Engineer: The target is the human UPF0696 protein C11orf68: EDGFTAEHLAAEAMAADMDPWLVFDARTTPATELDAWLAKYPPSQVTRYGDPGSPNSEPVGWIAVYGQGYSPNSGDVQGLQAAWEALQTSGRPITPGTLRQLAITHHVLSGKWLMHLAPGFKLDHAWAGIARAVVEGQLQVAKVSPRAKEGGRQVICVYTDDFTDRLGVLEADSAIRAAGIKCLLTYKPDVYTYLGIYRANRWHLCPTLYESRFQLGGSARGSRVLDRANNVELT

The starting design is a 92-residue minibinder: SVTIRVEVRRGDRTYRFLFTVDSPEELRRVIKRILKFLRRLGVDEVTVEVEADSPEEAREIAEILRELFKELGFKDVTIRVEGDKVEVTGTL

Predicted structure:
């Protein structure tokens, strides 16, 4: 309904991708340096545009940690976008299965668990736990937004390399929970982002595939995961 | 329905994103918001490509885009209309 928010978020994401990132790369940096790096660049204090008094003097789009096994591979995004344009003019139905097949065909398989937290100790603690999990190998890659405005929520993105691999996505959820994260998590494949398909879209597609809710005092899993496409609890 | 492709250049980086709107009125609102945001970011160049439902709608959309780029202070505005397709480019 409010298309302004979706398009504005896409433009903001593009701008963040264009600016420099602060990166701890475990492939080239010893794990023993992680704690000092985290103390230098807490996400609640790193500012989007380099405000006075922040640890950065230049704009920062993202703060990221790359694990030992990280191998960047966005897939054939240009081919994906071209095929999507052709599909829209073909008269063929557009369904979640259509998007899944486009992603497979063009090898655009990455996706991410998302969490939103207010700036402060809780955010910095959550990020530190995720960053350690990445460096220790339980997760492969994560990023967190810098502080863009006072009081605004920031986002931590924890990537998986194949949204079609349900077990791999669930293993990442478990690793996030093992890092002490208790907030709501949502999972979104990158294919929806590259094609500009947001929550309010004309095809009634749902870009959120899974939701994970922390389970206090419950079963041994520590979270309940809902498959949004089929409205089925996976647990 | 109208498919819109926005291409943005800042320095040596180029980014693209796509979306659809249901009418020229919605197109006006959405593109105005996007161009305002991109102007605040200080991008170098914006290209808006639109595939309309008809050549008449394409011409209507071209005029909307011309007005928006002018209103928002873009320079060196070029407009190309070919059948159902419109391409407008402007710099800041």
């Amino acid at each position: 309904e409010d298309g302004f928010t979706a398009e504005h978020l896409a433009a903001e994401a593009m701008a963040a991708d264009m600016d420099p990132w602060l990166v701890f790369d475990a492939r080239t940096t010893p794990a023993t340096e992680l704690d000092a790096w985290l103390a230098k660049y807490p996400p609640s204090q790193v500012t989007r545009y380099g405000d006075p008094g922040s640890p950065n003097s230049e704009p920062v789009g993202w703060i990221a940690v790359y694990g030992q096994g990280y191998s960047p591979n966005s897939g054939d995004v240009q081919g994906l976008q071209a095929a999507w344009e052709a599909l829209q003019t073909s008269g063929r139905p557009i369904t979640p299965g259509t998007l899944r097949q486009l992603a497979i065909t063009h090898h655009v398989l990455s996706g991410k668990w998302l969490m939103h937290l207010a700036p402060g100790f809780k955010l910095d603690h959550a990020w530190a736990g995720i960053a350690r999990a990445v460096v220790e190998g339980q997760l492969q890659v994560a990023k967190v937004s810098p502080r863009a405005k006072e009081g605004g929520r920031q986002v931590i993105c924890v990537y998986t390399d194949d949204f079609t691999d349900r077990l791999g996505v669930l293993e990442a959820d478990s690793a996030i929970r093992a890092a002490g994260i208790k907030c709501l998590l949502t999972y979104k494949p990158d294919v929806y982002t590259y094609l500009g398909i947001y929550r309010a879209n004309r095809w009634h597609l749902c870009p959120t595939l899974y939701e994970s809710r922390f389970q206090l005092g419950g079963s041994a899993r520590g979270s309940r995961v809902l498959d949004r496409a089929n409205n089925v609890e996976l647990t | 329905s109208v498919t819109i492709r926005v291409e943005v250049r800042r320095g040596d980086r180029t980014y693209r994103f796509l979306f659809t709107v249901d009418s020229p009125e919605e197109l006006r609102r959405v593109i105005k918001r996007i161009l305002k945001f991109l102007r605040r970011l200080g991008v170098d160049e914006v290209t808006v490509e639109v595939e309309a439902d008809s050549p008449e709608e394409a011409r209507e959309i071209a005029e909307i885009l011309r007005e928006l780029f002018k209103e928002l202070g873009f320079k060196d505005v070029t407009i190309r209309v070919e059948g159902d397709k419109v391409e407008v480019t402007g710099t800041l």

How does it sit on the target?

Analyst: The prediction finds no reliable placement for it. Every structure and binding effect here comes from a computational model, and none is measured. Each step mutates the best design so far, the template, and is compared with it.

Engineer: What do R16Y and F37W do to the binder?

Analyst: Predicted binding is unchanged and still poor. With tyrosine on the second strand and a larger ring on the first helix, the binder still has no settled position, so there are no contacts to interpret.

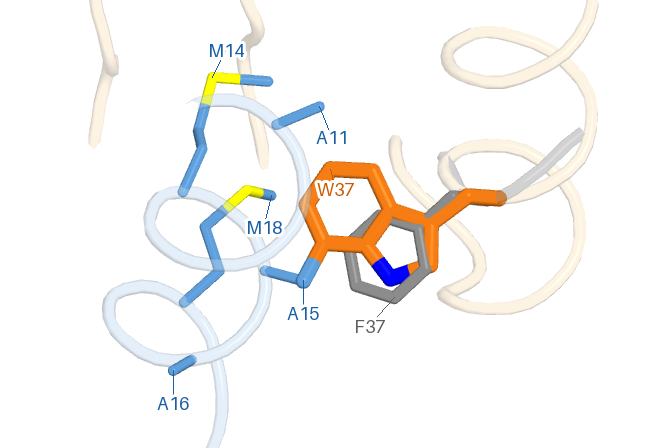
F37W, with the old binder overlaid on the new pose, shows the old side chain in gray, the new in orange, and target Ala11, Met14, Ala15 and Met18 in blue. These views use one predicted model apiece and draw its polar contacts as dashes; the text goes by what most predictions agree on, which may be fewer bonds.

Engineer: How about V8I, T20V and V30F?

Analyst: The prediction stays just as poor. All three add hydrophobic character, on the first strand, second strand and first helix respectively, but no definite interface forms.

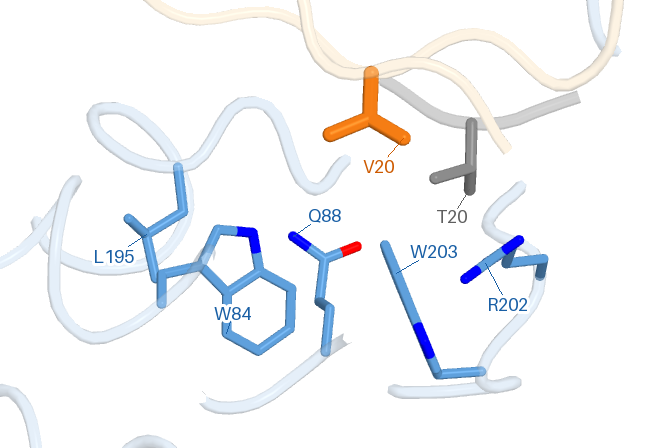
T20V is shown with target Trp84, Leu195 and Trp203.

Engineer: And F37W alone?

Analyst: It comes out level with the starting design in the prediction. Enlarging this ring is not enough to place the binder.

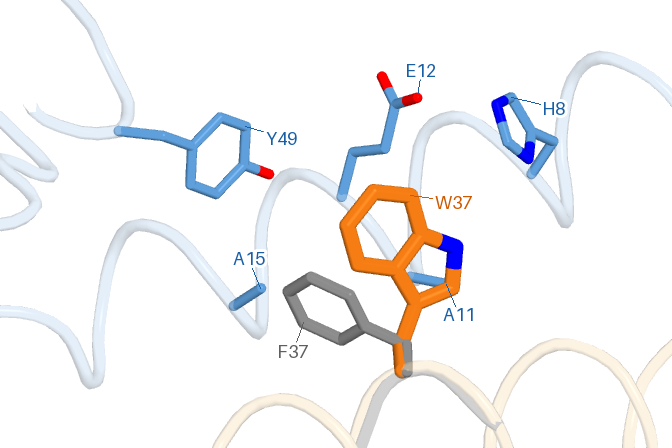
F37W appears near target Ala11, Glu12 and Ala15, with the old binder overlaid on the new pose.

Engineer: What if F19W accompanies F37W?

Analyst: Predicted affinity does not move. Another tryptophan, on the second strand, leaves the placement uncertain, and the starting design remains the template.

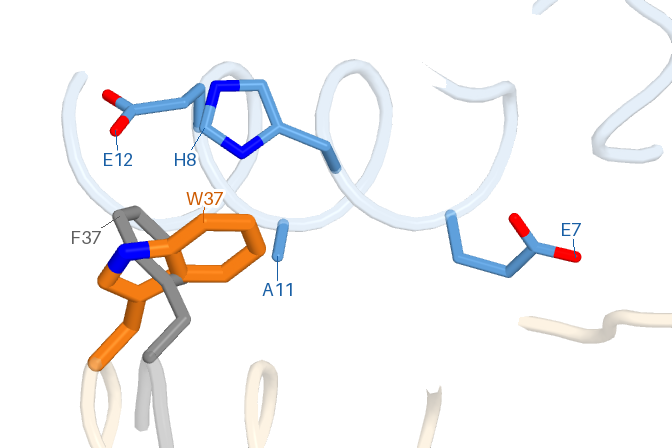
F37W is drawn with target Glu7, His8, Ala11 and Glu12.

Engineer: The next step combines V8I, F19W and R33L. What happens?

Analyst: Predicted affinity rises, and this becomes the template. The binder now has a defined position: its Ile8 rests against target Met18, its Trp19 against target Ala10 and Met14, and its Leu33 against target His8 and Ala11.

Alanines and methionines give this target helix a nonpolar face, which plausibly suits leucine better than charged arginine. V8I and F19W each appeared earlier without helping, but R33L is never tested alone, so the credit belongs to the combination.

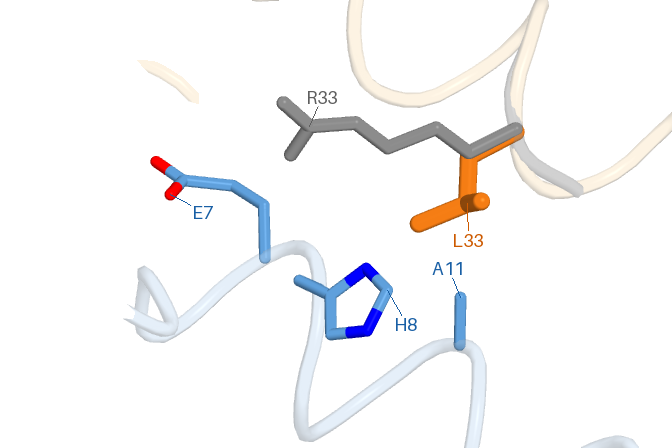
R33L is shown with target Glu7, His8 and Ala11, with the old binder overlaid on the new pose.

Engineer: What comes of V6I, L18Y and F37W?

Analyst: Predicted binding is greatly improved, and all three carry forward. On the binder's second strand, Leu18 touched only target Gln81. Tyr18 keeps that contact, reaches target Trp84 and Leu195, and hydrogen-bonds to target Glu85. A ring tipped with a hydroxyl suits such a mix of nonpolar and acidic neighbors.

Binder Trp37 covers target Ala11, Glu12 and Ala15 as phenylalanine did, though no longer Met14, while binder Ile6 makes no consistent contact. Elsewhere, binder Arg10 replaces Arg40 as the salt-bridge partner of target Asp19, and binder Ser1 engages target Gln88 and Trp203. Tyrosine offers the most visible explanation, but its share is not isolated.

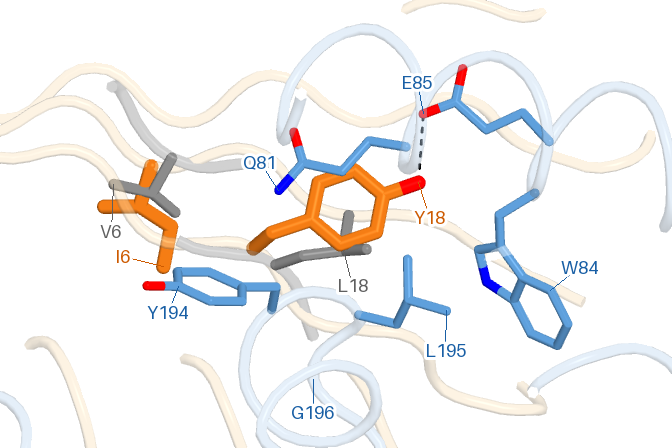
L18Y and V6I are shown with target Gln81, Trp84, Glu85 and Leu195.

Engineer: What about V30F, I61F and K70E?

Analyst: The design comes out far behind in the prediction, so the template stays. Binder Val30 only grazed target Glu7, and Ile61 and Lys70, on the binder's second helix, had no lasting target contact. Yet the mutant loses its defined placement altogether. The contacts do not explain this, though a disturbance of the binder's own fold is possible.

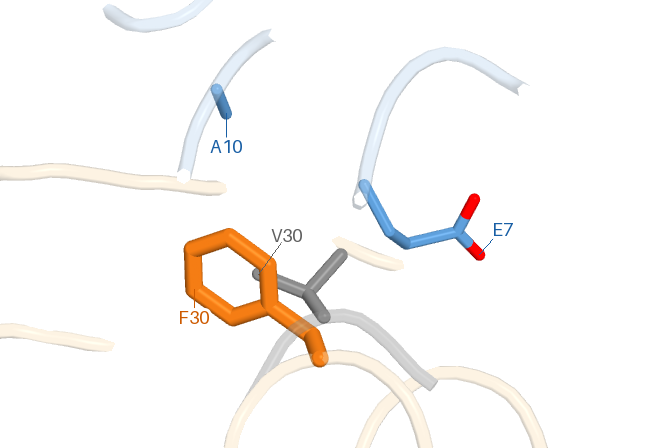
V30F is drawn beside target Glu7 and Ala10.

Engineer: How does R10K fare?

Analyst: Predicted affinity falls sharply, and arginine stays. From the binder's first strand, Arg10 forms a salt bridge with target Asp19 and a hydrogen bond to the backbone of target Met18. Lysine merely brushes Asp19. Farther away, binder Tyr18 and Thr20 lose packing against target Trp84.

Arginine's branched tip can donate hydrogen bonds to several partners across a wider span than lysine's amine. That geometry seems to matter here, beyond the positive charge.

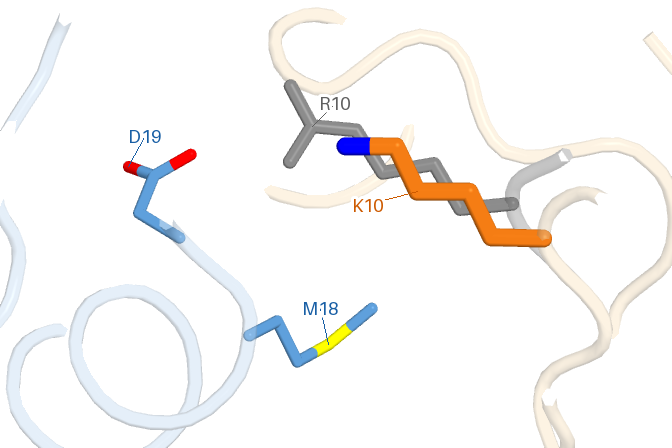
R10K is shown with target Met18 and Asp19.

Engineer: And T20V by itself?

Analyst: The predicted effect is strongly negative, and the mutation is dropped. Binder Thr20 hydrogen-bonds to target Trp84 and the backbone of target Leu195. Valine has nearly the same shape but a methyl in place of the hydroxyl, and it loses those bonds along with the packing on Trp84. The main-chain bond to target Gly196 and the contact with target Trp203 survive, which points to the hydroxyl as the important feature.

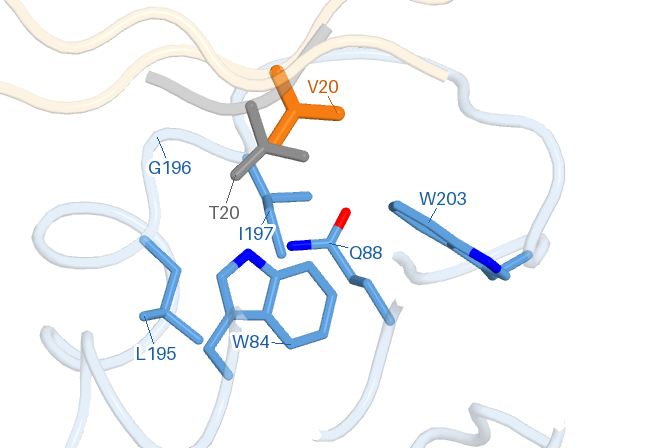
T20V appears among target Trp84, Leu195, Gly196 and Trp203.

Engineer: What do Y15W, E26R and V30F give together?

Analyst: Predicted binding is much reduced, and none is kept. On the binder's first helix, Glu26 had a salt bridge with target Arg199, whereas Arg26 pairs with target Glu7 and bonds to the backbone of target Gly3. Binder Phe30 spreads over target Glu7, Ala10, Ala11 and Met14, and binder Trp15 meets target Met18 as tyrosine did.

The binder shifts, and its Ser1 and Thr3 lose contacts with target Gln88, Trp203 and Glu85. The charge reversal may draw it into a less favorable position despite the new contacts, but this step cannot separate the mutations.

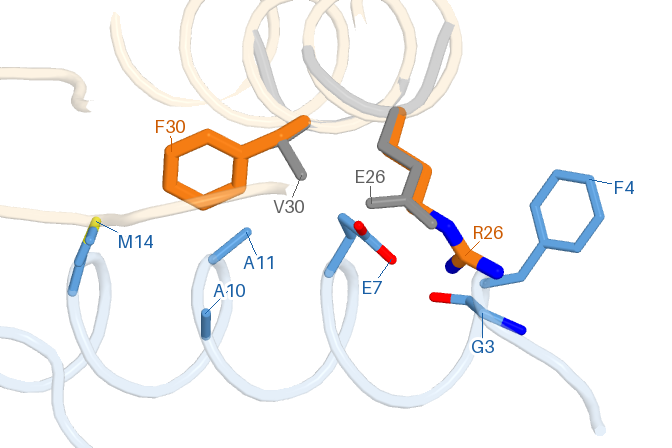
E26R and V30F are shown with target Gly3, Glu7, Ala10 and Met14, with the old binder overlaid on the new pose.

Engineer: What is the effect of R40Y, G42R and E51R?

Analyst: This design comes out slightly ahead in the prediction and becomes the template. Binder Tyr40, on the first helix, lies against target Tyr49 as arginine did. Arg42, in a binder loop, finds no regular partner, and Arg51, on the third strand, just reaches target Glu85. Binder Leu38 loses contact with target Met14. Aromatic packing or a more suitable charge near Glu85 could account for the small gain, but neither is established.

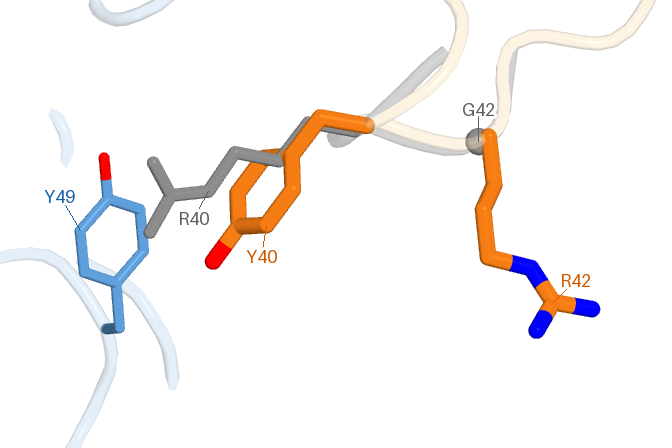
R40Y and G42R are drawn with target Tyr49.

Engineer: What does Y15W do alone?

Analyst: The predicted effect is about neutral, so tyrosine stays. Either ring on the binder's second strand rests on target Met18. Binder Trp19 gains contact with target Met14, while binder Arg10 loses its salt bridge to target Asp19 and binder Tyr40 leaves target Tyr49. That suggests the salt bridge alone does not explain the cost of R10K.

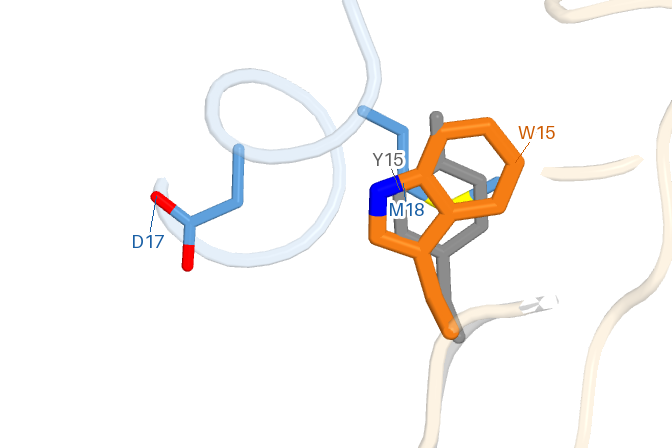
Y15W is shown beside target Asp17 and Met18.

Engineer: And D22E with K32E?

Analyst: Predicted affinity falls, and the template holds. In a binder loop, Asp22 touches target Arg202 and bonds to its backbone. The longer Glu22 keeps those interactions and adds others, including contact with target Asn201. Binder position 32, on the first helix, has no persistent target contact with either residue. The contacts give no clear reason for the drop, and either mutation could be responsible.

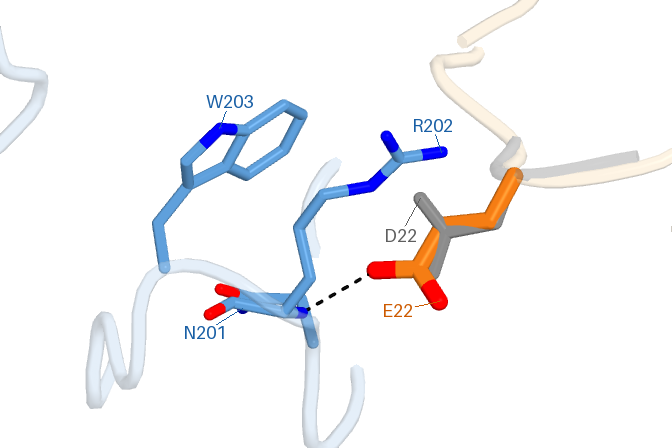
D22E appears with target Asn201, Arg202 and Trp203.

Engineer: What about V30F on its own?

Analyst: Predicted binding is essentially unchanged, and valine stays. Binder Val30 touches target Glu7, and phenylalanine extends to target Ala10. Binder Trp19 meanwhile trades target Ala10 for Met14, so the packing may simply be redistributed. This tolerance suggests that the earlier losses involving V30F depended on the accompanying mutations, although the template was slightly different then.

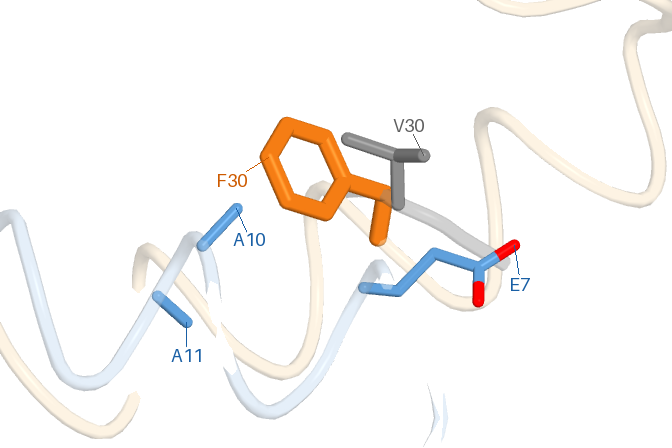
V30F is shown with target Glu7, Ala10 and Ala11.

Engineer: Which design is best overall?

Analyst: The one carrying V6I, V8I, L18Y, F19W, R33L, F37W, R40Y, G42R and E51R. It comes out far ahead of the start in the prediction, with a confidently modelled interface.

Its sequence is: SVTIRIEIRRGDRTYRFYWTVDSPEELRRVIKLILKWLRYLRVDEVTVEVRADSPEEAREIAEILRELFKELGFKDVTIRVEGDKVEVTGTL

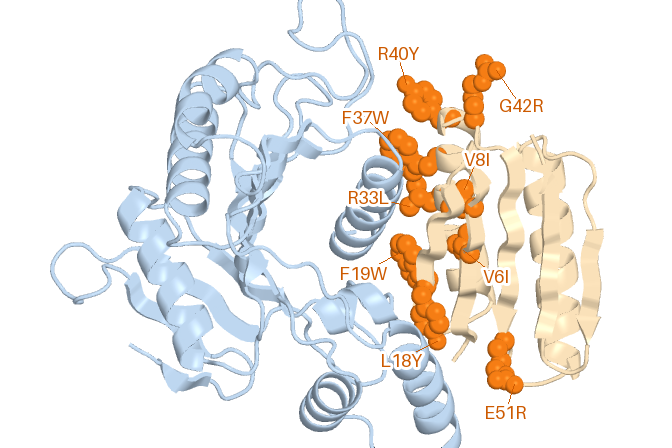
The whole final complex shows the target in pale blue, the binder in pale orange, and side chains that differ from the start as orange spheres.

Engineer: So what does this target want from a binder?

Analyst: The predictions favor nonpolar cover for target Ala10, Ala11, Met14, Ala15 and Met18. The binder supplies it with aliphatic side chains at 8, 33, 34, 38 and 41 and aromatic rings at 15, 17, 19 and 37.

Around target Trp84, Glu85 and Leu195, they favor packing combined with hydrogen bonds, from binder Tyr18 and the hydroxyl of Thr20, whose main chain also pairs with target Gly196. Beside target Met18 and Asp19, they favor arginine at binder position 10.

The clearest things to avoid are R10K and T20V, which look conservative but remove specific hydrogen bonds. E26R, I61F with K70E, and D22E with K32E deserve caution, though they are judged only in combinations. Larger rings at binder positions 15 and 30 bring no predicted gain on their own.